The target is the tail terminator protein.

Target sequence: MLYDIVAYLTVHLSDPRWAGVDVAEDIDALAARAGQVDSGTAIIMPWNETGRPQALMGGGFRQKVDVQFVVGTVVRLYDGMMGAERAMAFDAYRSDIEAALAGVVIPGFFEPCELVGGETSPISTGVSIYAQTWATARFLTGA

Starting binder sequence: ENFADLPAEERRRRAQRVKRGIVAMLEALMVMLDAEENGELTPEIEQRFEQAKEDAKEAIRRNR

Predicted starting complex, target first:
Amino acid sequence: MLYDIVAYLTVHLSDPRWAGVDVAEDIDALAARAGQVDSGTAIIMPWNETGRPQALMGGGFRQKVDVQFVVGTVVRLYDGMMGAERAMAFDAYRSDIEAALAGVVIPGFFEPCELVGGETSPISTGVSIYAQTWATARFLTGA
Amino acid sequence: ENFADLPAEERRRRAQRVKRGIVAMLEALMVMLDAEENGELTPEIEQRFEQAKEDAKEAIRRNR
């Protein structure tokens, strides 16, 4: 559940460098949020929920759902920042996200979060975006 | 038989394609916002962002 991820990260990205955690339900929302948020904002967008085929076992329905979501962090860098300073600022945000999520079972989910990949968005003058794809799983249960 | 599940490697490849599409869109967005702030926005810059956004949507659709 998207709210569970946002609530978890809001608590666990606690260093003052973080301005907050936001949510985007789709690509249009992600583009709008990324243009509006303060530096040090993580934006969470789920992009895939895939149910695994399940046979009913015993008296109820239980389906595992694989979930993948993007964490996009907007970091605004200013002119005059040295290359080493830029790298260290980026690394701090990345390390915080990884420390908060890697191997953690977010409340409301079933499996530990696993990093799928990370990448910076190089632009020429002052904004970088670091994006990671994370994987976890939850269950659907029937009545 | 394994026809019910995607291999883990294939799931990783799909996630990478989606991530690359999103990053490309966000790069184009930041270029556009910088141009707008500096009074240098052009239809070409806007169009590049709109195309990158459509490409990101297609990446999700294709790899979902």
């Amino acid at each position: 559940m998207l709210y569970d991820i946002v609530a978890y990260l809001t608590v666990h990205l606690s260093d003052p460098r973080w301005a907050g955690v936001d949510v985007a339900e789709d690509i249009d929302a992600l583009a709008a949020r990324a243009g509006q948020v303060d530096s040090g904002t993580a934006i969470i967008m789920p992009w895939n929920e895939t149910g695994r085929p399940q046979a009913l076992m015993g008296g109820g329905f239980r389906q595992k759902v694989d979930v993948q979501f993007v964490v996009g962090t907007v970091v605004r860098l200013y002119d005059g920042m040295m290359g080493a300073e830029r790298a260290m600022a980026f690394d701090a945000y990345r390390s915080d996200i990884e420390a908060a999520l890697a191997g953690v079972v977010i409340p409301g989910f079933f499996e530990p979060c696993e990093l799928v990949g990370g990448e910076t968005s190089p632009i020429s003058t002052g904004v970088s975006i670091y994006a990671q794809t994370w994987a976890t799983a939850r269950f659907l249960t029937g009545a | 038989e394994n026809f019910a599940d995607l291999p883990a490697e294939e799931r990783r490849r799909r996630a990478q394609r989606v991530k690359r599409g999103i990053v490309a869109m966000l790069e184009a967005l930041m270029v556009m916002l910088d141009a707008e702030e500096n009074g240098e926005l052009t239809p070409e810059i806007e169009q590049r962002f709109e195309q990158a956004k459509e490409d990101a949507k297609e990446a999700i659709r294709r790899n979902r």

All structures and binding effects described here are computed predictions rather than measurements.

## Variant 1: positions 5 and 27

The binder is changed by D to P at position 5, in a loop, and E to M at position 27, in helix 1. D5 grazes target R52, and E27 rests against target I123. What follows is a large impairment of predicted binding, so the starting design remains the incumbent.

The variant cannot be placed reliably on the target. Proline may restrict the loop, but its effect cannot be separated from that of the methionine.

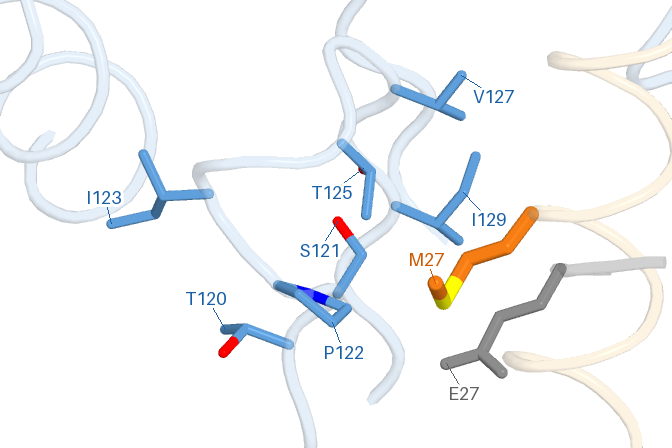
E to M at position 27 near target P122 and I123, with the old side chain gray, the new one orange and target residues blue. In every panel, a dashed line is a polar contact in that particular model; the description keeps to bonds found in a majority of the models.

## Variant 2: positions 29 and 33

In helix 1, L29 contacts target A31 and A34, and L33 lies over target G35. Swap in L to F at position 29 and L to N at position 33, and the binder ends up far weaker in the prediction.

No dependable binding mode emerges. These small target residues offer a shallow helical surface, which may suit leucine better than a bulky ring or a polar amide.

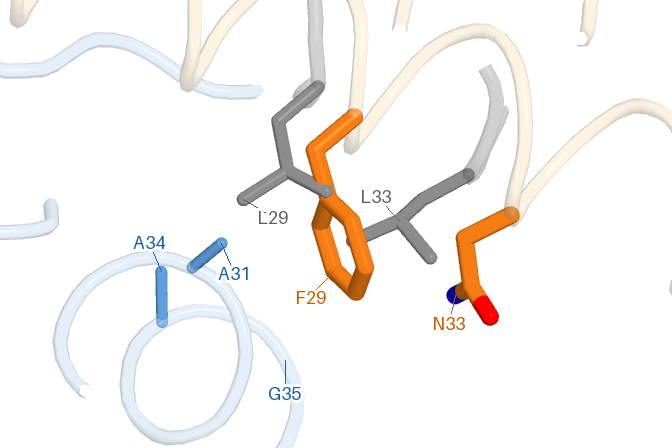
L to F at position 29 and L to N at position 33, beside target A31, A34 and G35.

## Variant 3: positions 26 and 34

Helix 1 takes L to T at position 26 and D to S at position 34. L26 meets target I129, while D34 has no consistent partner. The modelled interaction is far weaker than the incumbent's.

T26 still reaches target I129, and S34 stays free. Binder K19 gains a hydrogen bond to the target E119 backbone, but M30 loses target I129 and K53 loses target I27. Threonine probably buries less nonpolar surface, and both new residues are poorer helix formers.

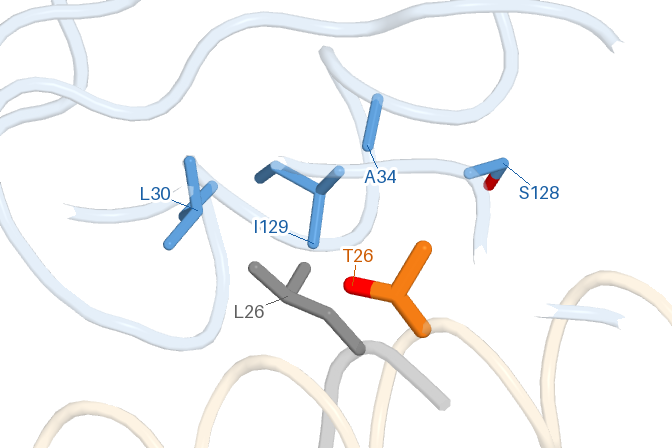
L to T at position 26, with target L30, A34 and I129.

## Variant 4: position 22

The lone substitution is I to M at position 22, where helix 1 sits against target I27 and V70. This binder should bind much less avidly than the incumbent.

M22 keeps target V70 but trades I27 for M45. Binder M30 picks up target V74, while contacts elsewhere with target A31, I129 and T133 disappear. The compact, branched shape of isoleucine seems to seat the helix in a way the longer methionine cannot.

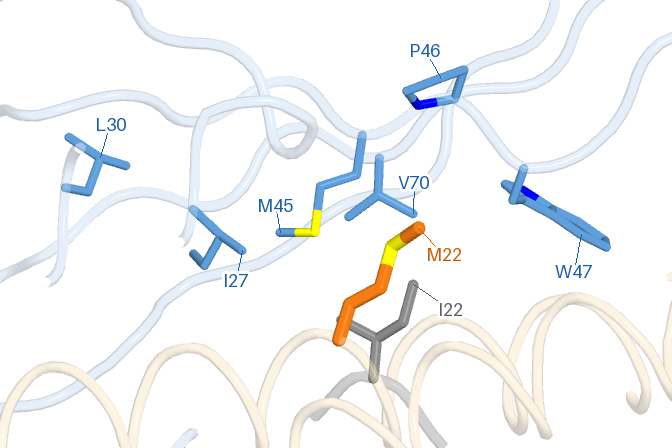
I to M at position 22, among target I27, M45 and V70.

## Variant 5: position 14

Next is R to H at position 14, a helix 1 site that only brushes target W47. In silico, affinity declines sharply relative to the incumbent.

The variant has no trustworthy placement, and the arginine's marginal contact does not explain so large an effect.

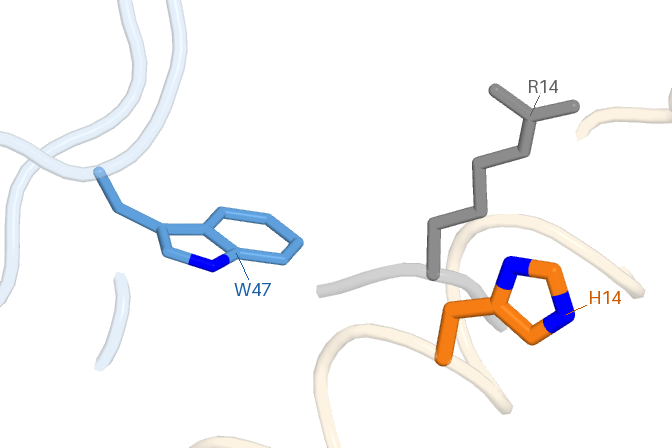
R to H at position 14, beside target W47.

## Variant 6: positions 19 and 27

Helix 1 receives K to L at position 19 and E to Q at position 27. K19 lies along target G117, G118 and E119, forming a salt bridge with the last, and E27 touches target I123. For predicted binding the pair is beneficial, and this variant becomes the incumbent.

L19 contacts target V70, G118, E119, A131 and Q132. Q27 moves to target P122, and binder L33 loses target G35. Covering the strand surface with a nonpolar side chain plausibly outweighs the lost salt bridge, although Q27 may contribute too.

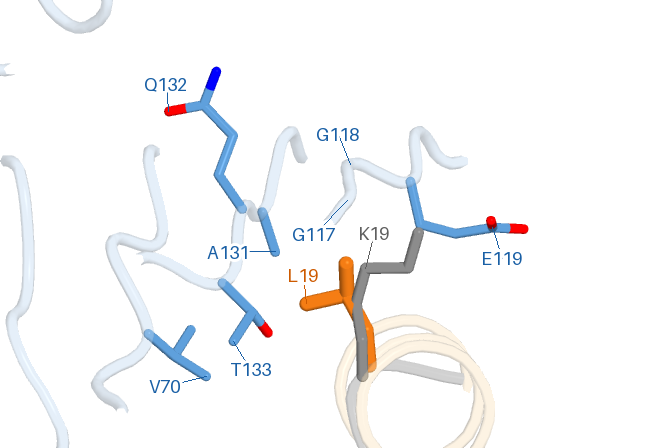
K to L at position 19, against target V70, G118, E119, A131 and Q132.

## Variant 7: positions 19 and 56

The binder is changed by L to K at position 19 and A to L at position 56. L19 covers the target strands around V70 and A131, and A56, in helix 2, touches target I27. The predicted result is severely impaired binding.

With no credible complex to inspect, the cause is uncertain. Lysine puts a charge back on a largely nonpolar patch, and leucine may crowd target I27.

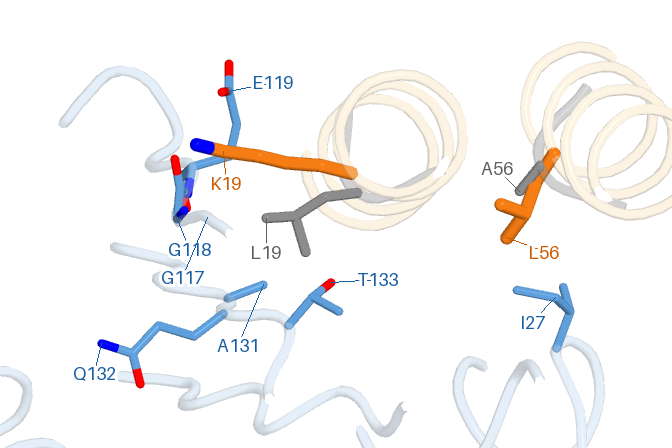
L to K at position 19 and A to L at position 56, superimposed on the incumbent's pose near target I27, E119 and A131.

## Variant 8: position 30

In the incumbent, M30 of helix 1 contacts only target V127. Swap in M to F at position 30 and the design ends up a stronger predicted binder, taking over as incumbent.

F30 spans target A34, V74, V127 and I129. Binder I22 adds target L30, while L19 loses target E119. The gain belongs to this one substitution, probably because the broad ring fills nonpolar space between the target's helix and strands.

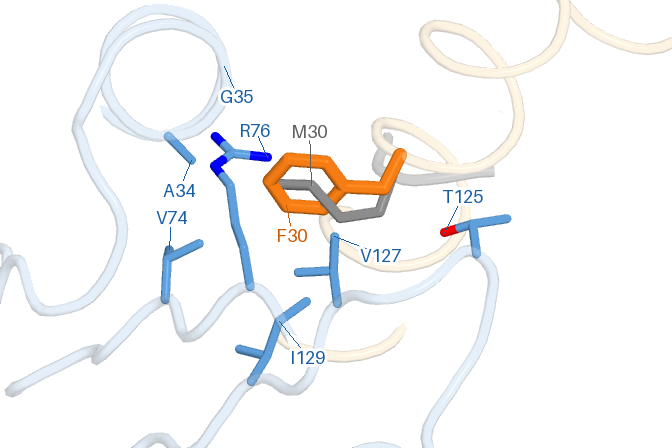
M to F at position 30, among target A34, V74, V127 and I129.

## Variant 9: positions 22 and 31

Helix 1 now carries I to Y at position 22 and V to S at position 31. I22 nestles among target I27, L30 and V70, while V31 skims target T125. The computed interaction is much weaker than the incumbent's.

Y22 contacts target I27, M45 and V70 and hydrogen-bonds to the P46 backbone, and S31 grazes target V127. Nearby contacts rearrange, with binder A15 exchanging target V116 and T133 for W47. The ring may disturb the seating of the helix despite its hydrogen bond, though serine could also carry a cost.

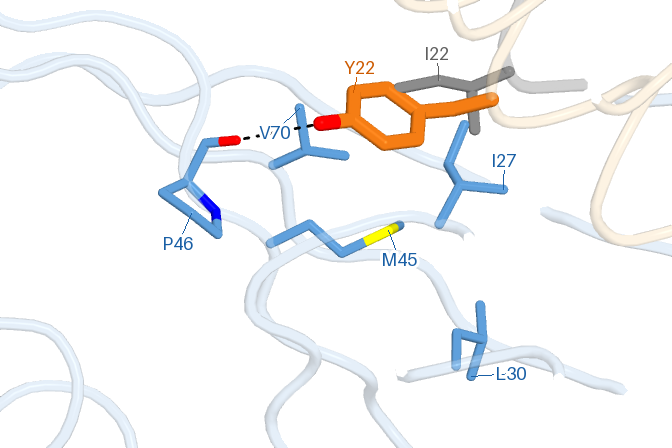
I to Y at position 22, with target I27, M45, P46 and V70.

## Variant 10: positions 22 and 26

Here the substitutions are I to K at position 22 and L to Q at position 26. I22 touches target I27, L30 and V70, and L26 touches target I129. This binder is expected to bind far less avidly than the incumbent.

Its position on the target is unresolved. Both sites face hydrocarbon side chains, where burying a charge or an amide is likely to be expensive.

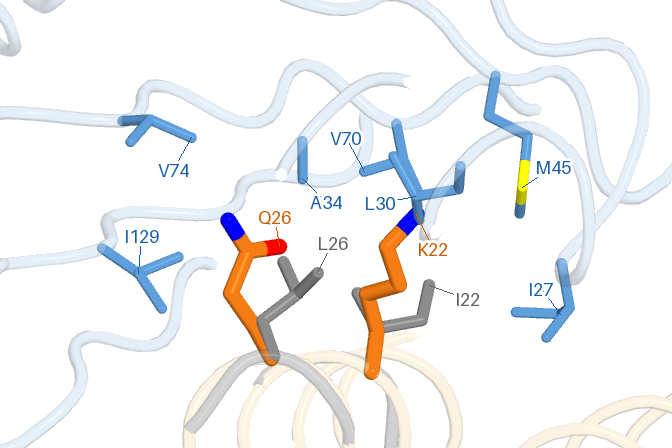
I to K at position 22 and L to Q at position 26, overlaid on the incumbent's pose near target I27, V70 and I129.

## Variant 11: positions 16 and 19

This variant combines Q to N at position 16 with L to V at position 19, both in helix 1. Q16 hydrogen-bonds to target E119 and the G118 backbone, and L19 covers target V70, G117, G118, A131 and Q132. Computed affinity is about on par with the incumbent, which stays.

N16 keeps only the backbone bond, and V19 gives up target V70 and G117. New contacts from binder N2 and R64 to target T50 and N48, respectively, may offset the shorter reach.

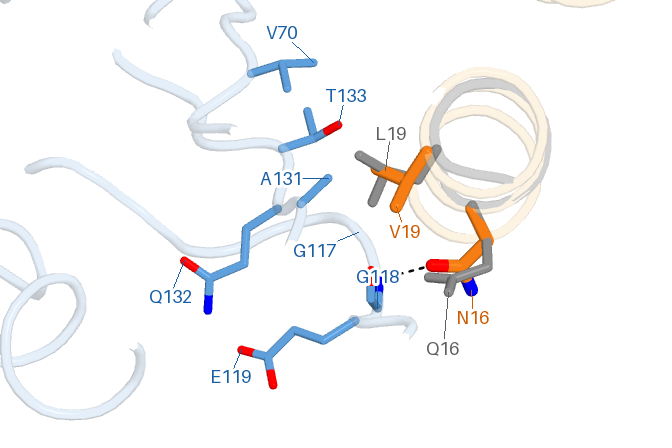
L to V at position 19 and Q to N at position 16, near target G118, E119 and A131.

## Variant 12: position 64

The substitution R to Q at position 64 alters the binder's last residue, which hydrogen-bonds to the backbone of target W47. For predicted binding it is essentially inconsequential, and it is not kept.

Q64 makes the same bond, suggesting that the charge is dispensable. Elsewhere, binder A15 gains target W47 and I22 loses target L30.

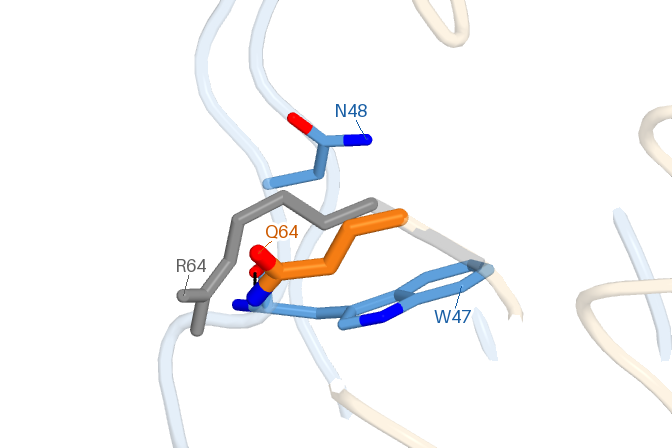
R to Q at position 64, beside target W47 and N48.

## Variant 13: positions 3 and 19

The binder is changed by F to W at position 3 and L to I at position 19. F3, in the opening loop, leans on target W47 and Q68, while L19 occupies the target patch around V70 and A131. Little net effect on binding is predicted, and the incumbent stands.

W3 keeps the same partners. I19 loses target V70 but adds E119 and T133, while binder R20 leaves target E119. Both substitutions preserve side-chain character, which probably explains the tolerance.

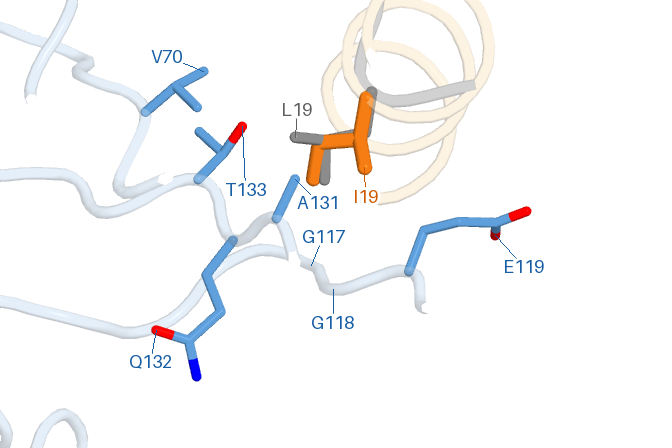
L to I at position 19, with target V70, E119, A131 and T133.

## Variant 14: positions 11 and 60

R11, in helix 1, makes glancing contact with target V116, and I60, in helix 2, meets target I27 and W47. Swap in R to Q at position 11 and I to V at position 60, and the binder comes out stronger in the prediction. It becomes the incumbent.

Q11 remains peripheral, and V60 touches only target I27. Binder N2 gains target T50, A15 gains target W47, and R20 forms a salt bridge with target E119, although F30 and K53 shed some packing. The smaller valine may let the helices settle differently. Neutralizing position 11, which lies near target R52 in the starting design, might also ease repulsion.

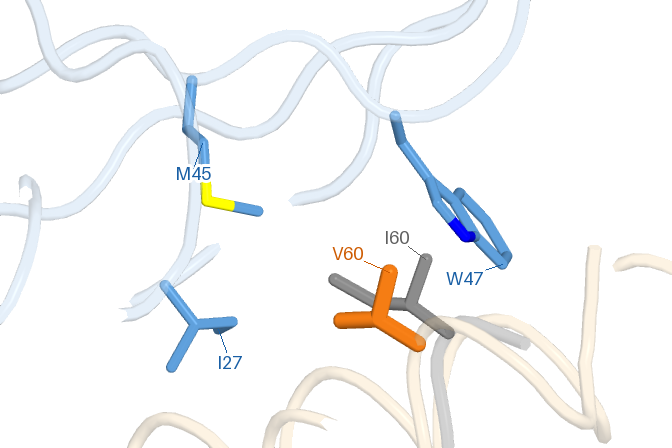
I to V at position 60, near target I27, M45 and W47.

## Variant 15: positions 23 and 60

The substitutions are V to A at position 23 and V to T at position 60. V23, in helix 1, contacts target E119 and S121, and V60 contacts target I27. Carrying both, the binder forms a weaker predicted interaction than the incumbent.

A23 retains only target S121, and T60 stays on target I27. Binder F30 regains target I129, but Q27 loses target S121 and R64 loses its bond to the target W47 backbone. Thinner packing at 23 or a hydroxyl against a nonpolar partner at 60 could be responsible.

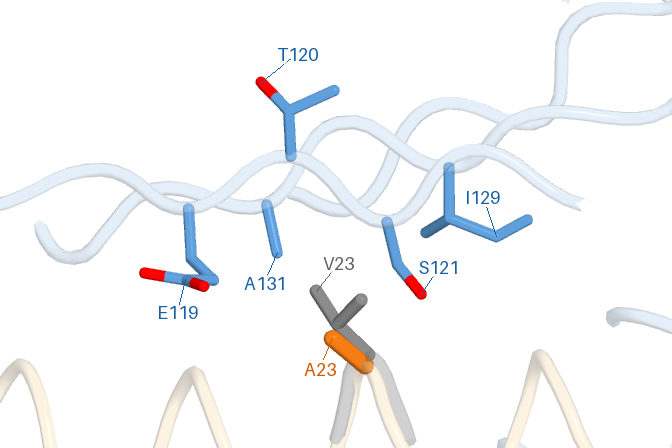
V to A at position 23, beside target E119 and S121.

## Variant 16: position 49

Helix 2 takes F to V at position 49, where the ring rests on target A31. This binder should bind less avidly than the incumbent.

V49 makes no lasting contact with the target. Helix 1 contacts also reshuffle, with binder Q16 losing its hydrogen bond to target G118 and Q27 gaining one to target P122. Valine is probably too short to bridge the gap that phenylalanine spans.

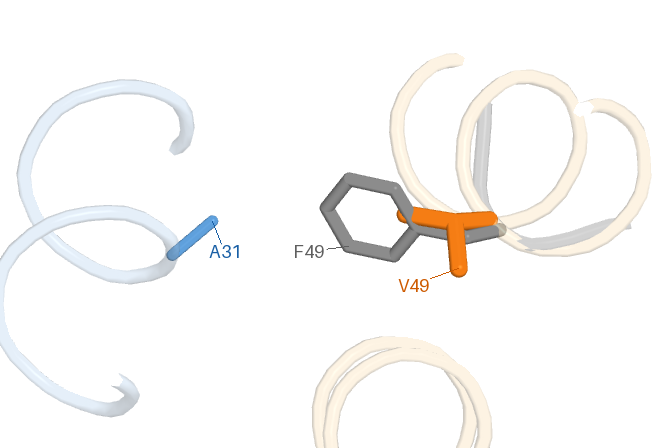
F to V at position 49, opposite target A31.

## Variant 17: position 18

The substitution is V to I at position 18, where helix 1 lies against target W47. In silico, affinity roughly matches that of the incumbent, which is retained.

I18 still contacts target W47. Binder F30 regains target A34, while A15 loses target W47 and R20 loses its salt bridge. The site appears to accommodate the extra carbon without profiting from it.

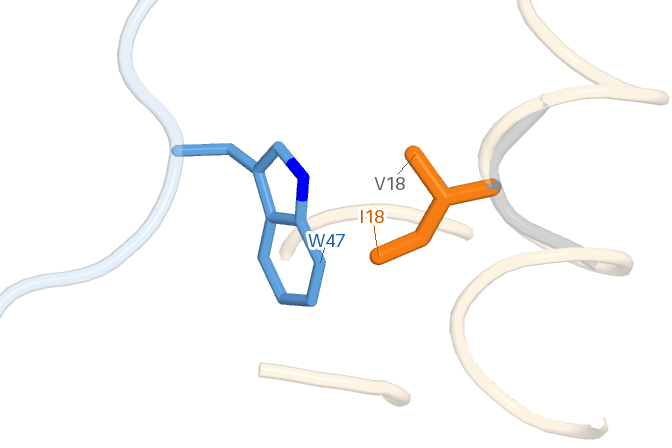
V to I at position 18, against target W47.

## Variant 18: positions 56 and 57

Helix 2 receives A to S at position 56 and K to E at position 57. Both original residues touch target I27, and K57 also forms a salt bridge with target D28. For predicted binding the pair is harmful, and it is not adopted.

Neither new residue holds a stable contact, and the binder shifts on the target, rearranging the contacts of its opening loop. Repulsion between E57 and target D28 is a likely cause, though the more polar serine may add to it.

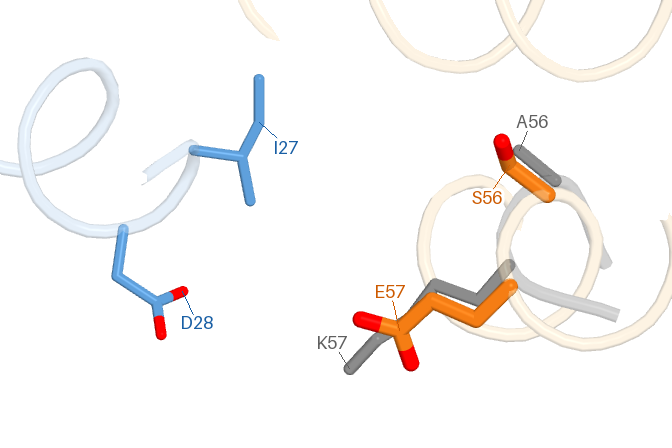
K to E at position 57 and A to S at position 56, near target I27 and D28.

## The resulting design

The best design is variant 14, predicted to bind far better than the start and modelled with a confident interface. It carries R to Q at position 11, K to L at 19, E to Q at 27, M to F at 30 and I to V at 60.

Final binder sequence: ENFADLPAEEQRRRAQRVLRGIVAMLQALFVMLDAEENGELTPEIEQRFEQAKEDAKEAVRRNR

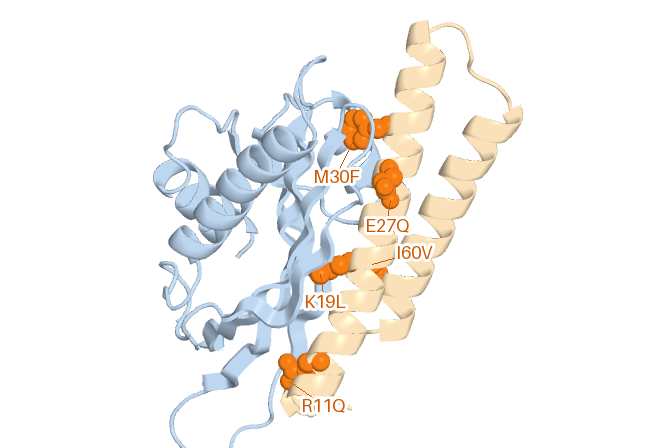
The whole final complex, with the target pale blue, the binder pale orange and side chains that differ from the start as orange spheres.

## What this target wants

The predictions favor a nonpolar face on binder helix 1, laid across the target's strands and adjoining helix. Position 19 suits an aliphatic residue, with variants bearing leucine, isoleucine or valine faring similarly. Position 22 favors isoleucine between target I27 and V70, where even methionine is costly. Position 30 prefers phenylalanine to methionine near target V74 and V127, the only gain traced to a single substitution. Valine or isoleucine serves at 18, against target W47. Binder V23, L26 and L29 look worth keeping, though that evidence comes from paired substitutions.

On helix 2, the predictions favor phenylalanine at 49 to reach target A31, small nonpolar residues at 56 and 60 around target I27, and lysine at 57, which joins binder K53 in pairing with target D28. The binder's ends appear more permissive, accepting tryptophan at 3 and glutamine at 64.

They argue against polar or charged groups on the nonpolar face, longer side chains at 22, a short one at 49 and an acid facing target D28. They also disfavor histidine in place of binder R14, so a residue with little visible contact is not necessarily free to change.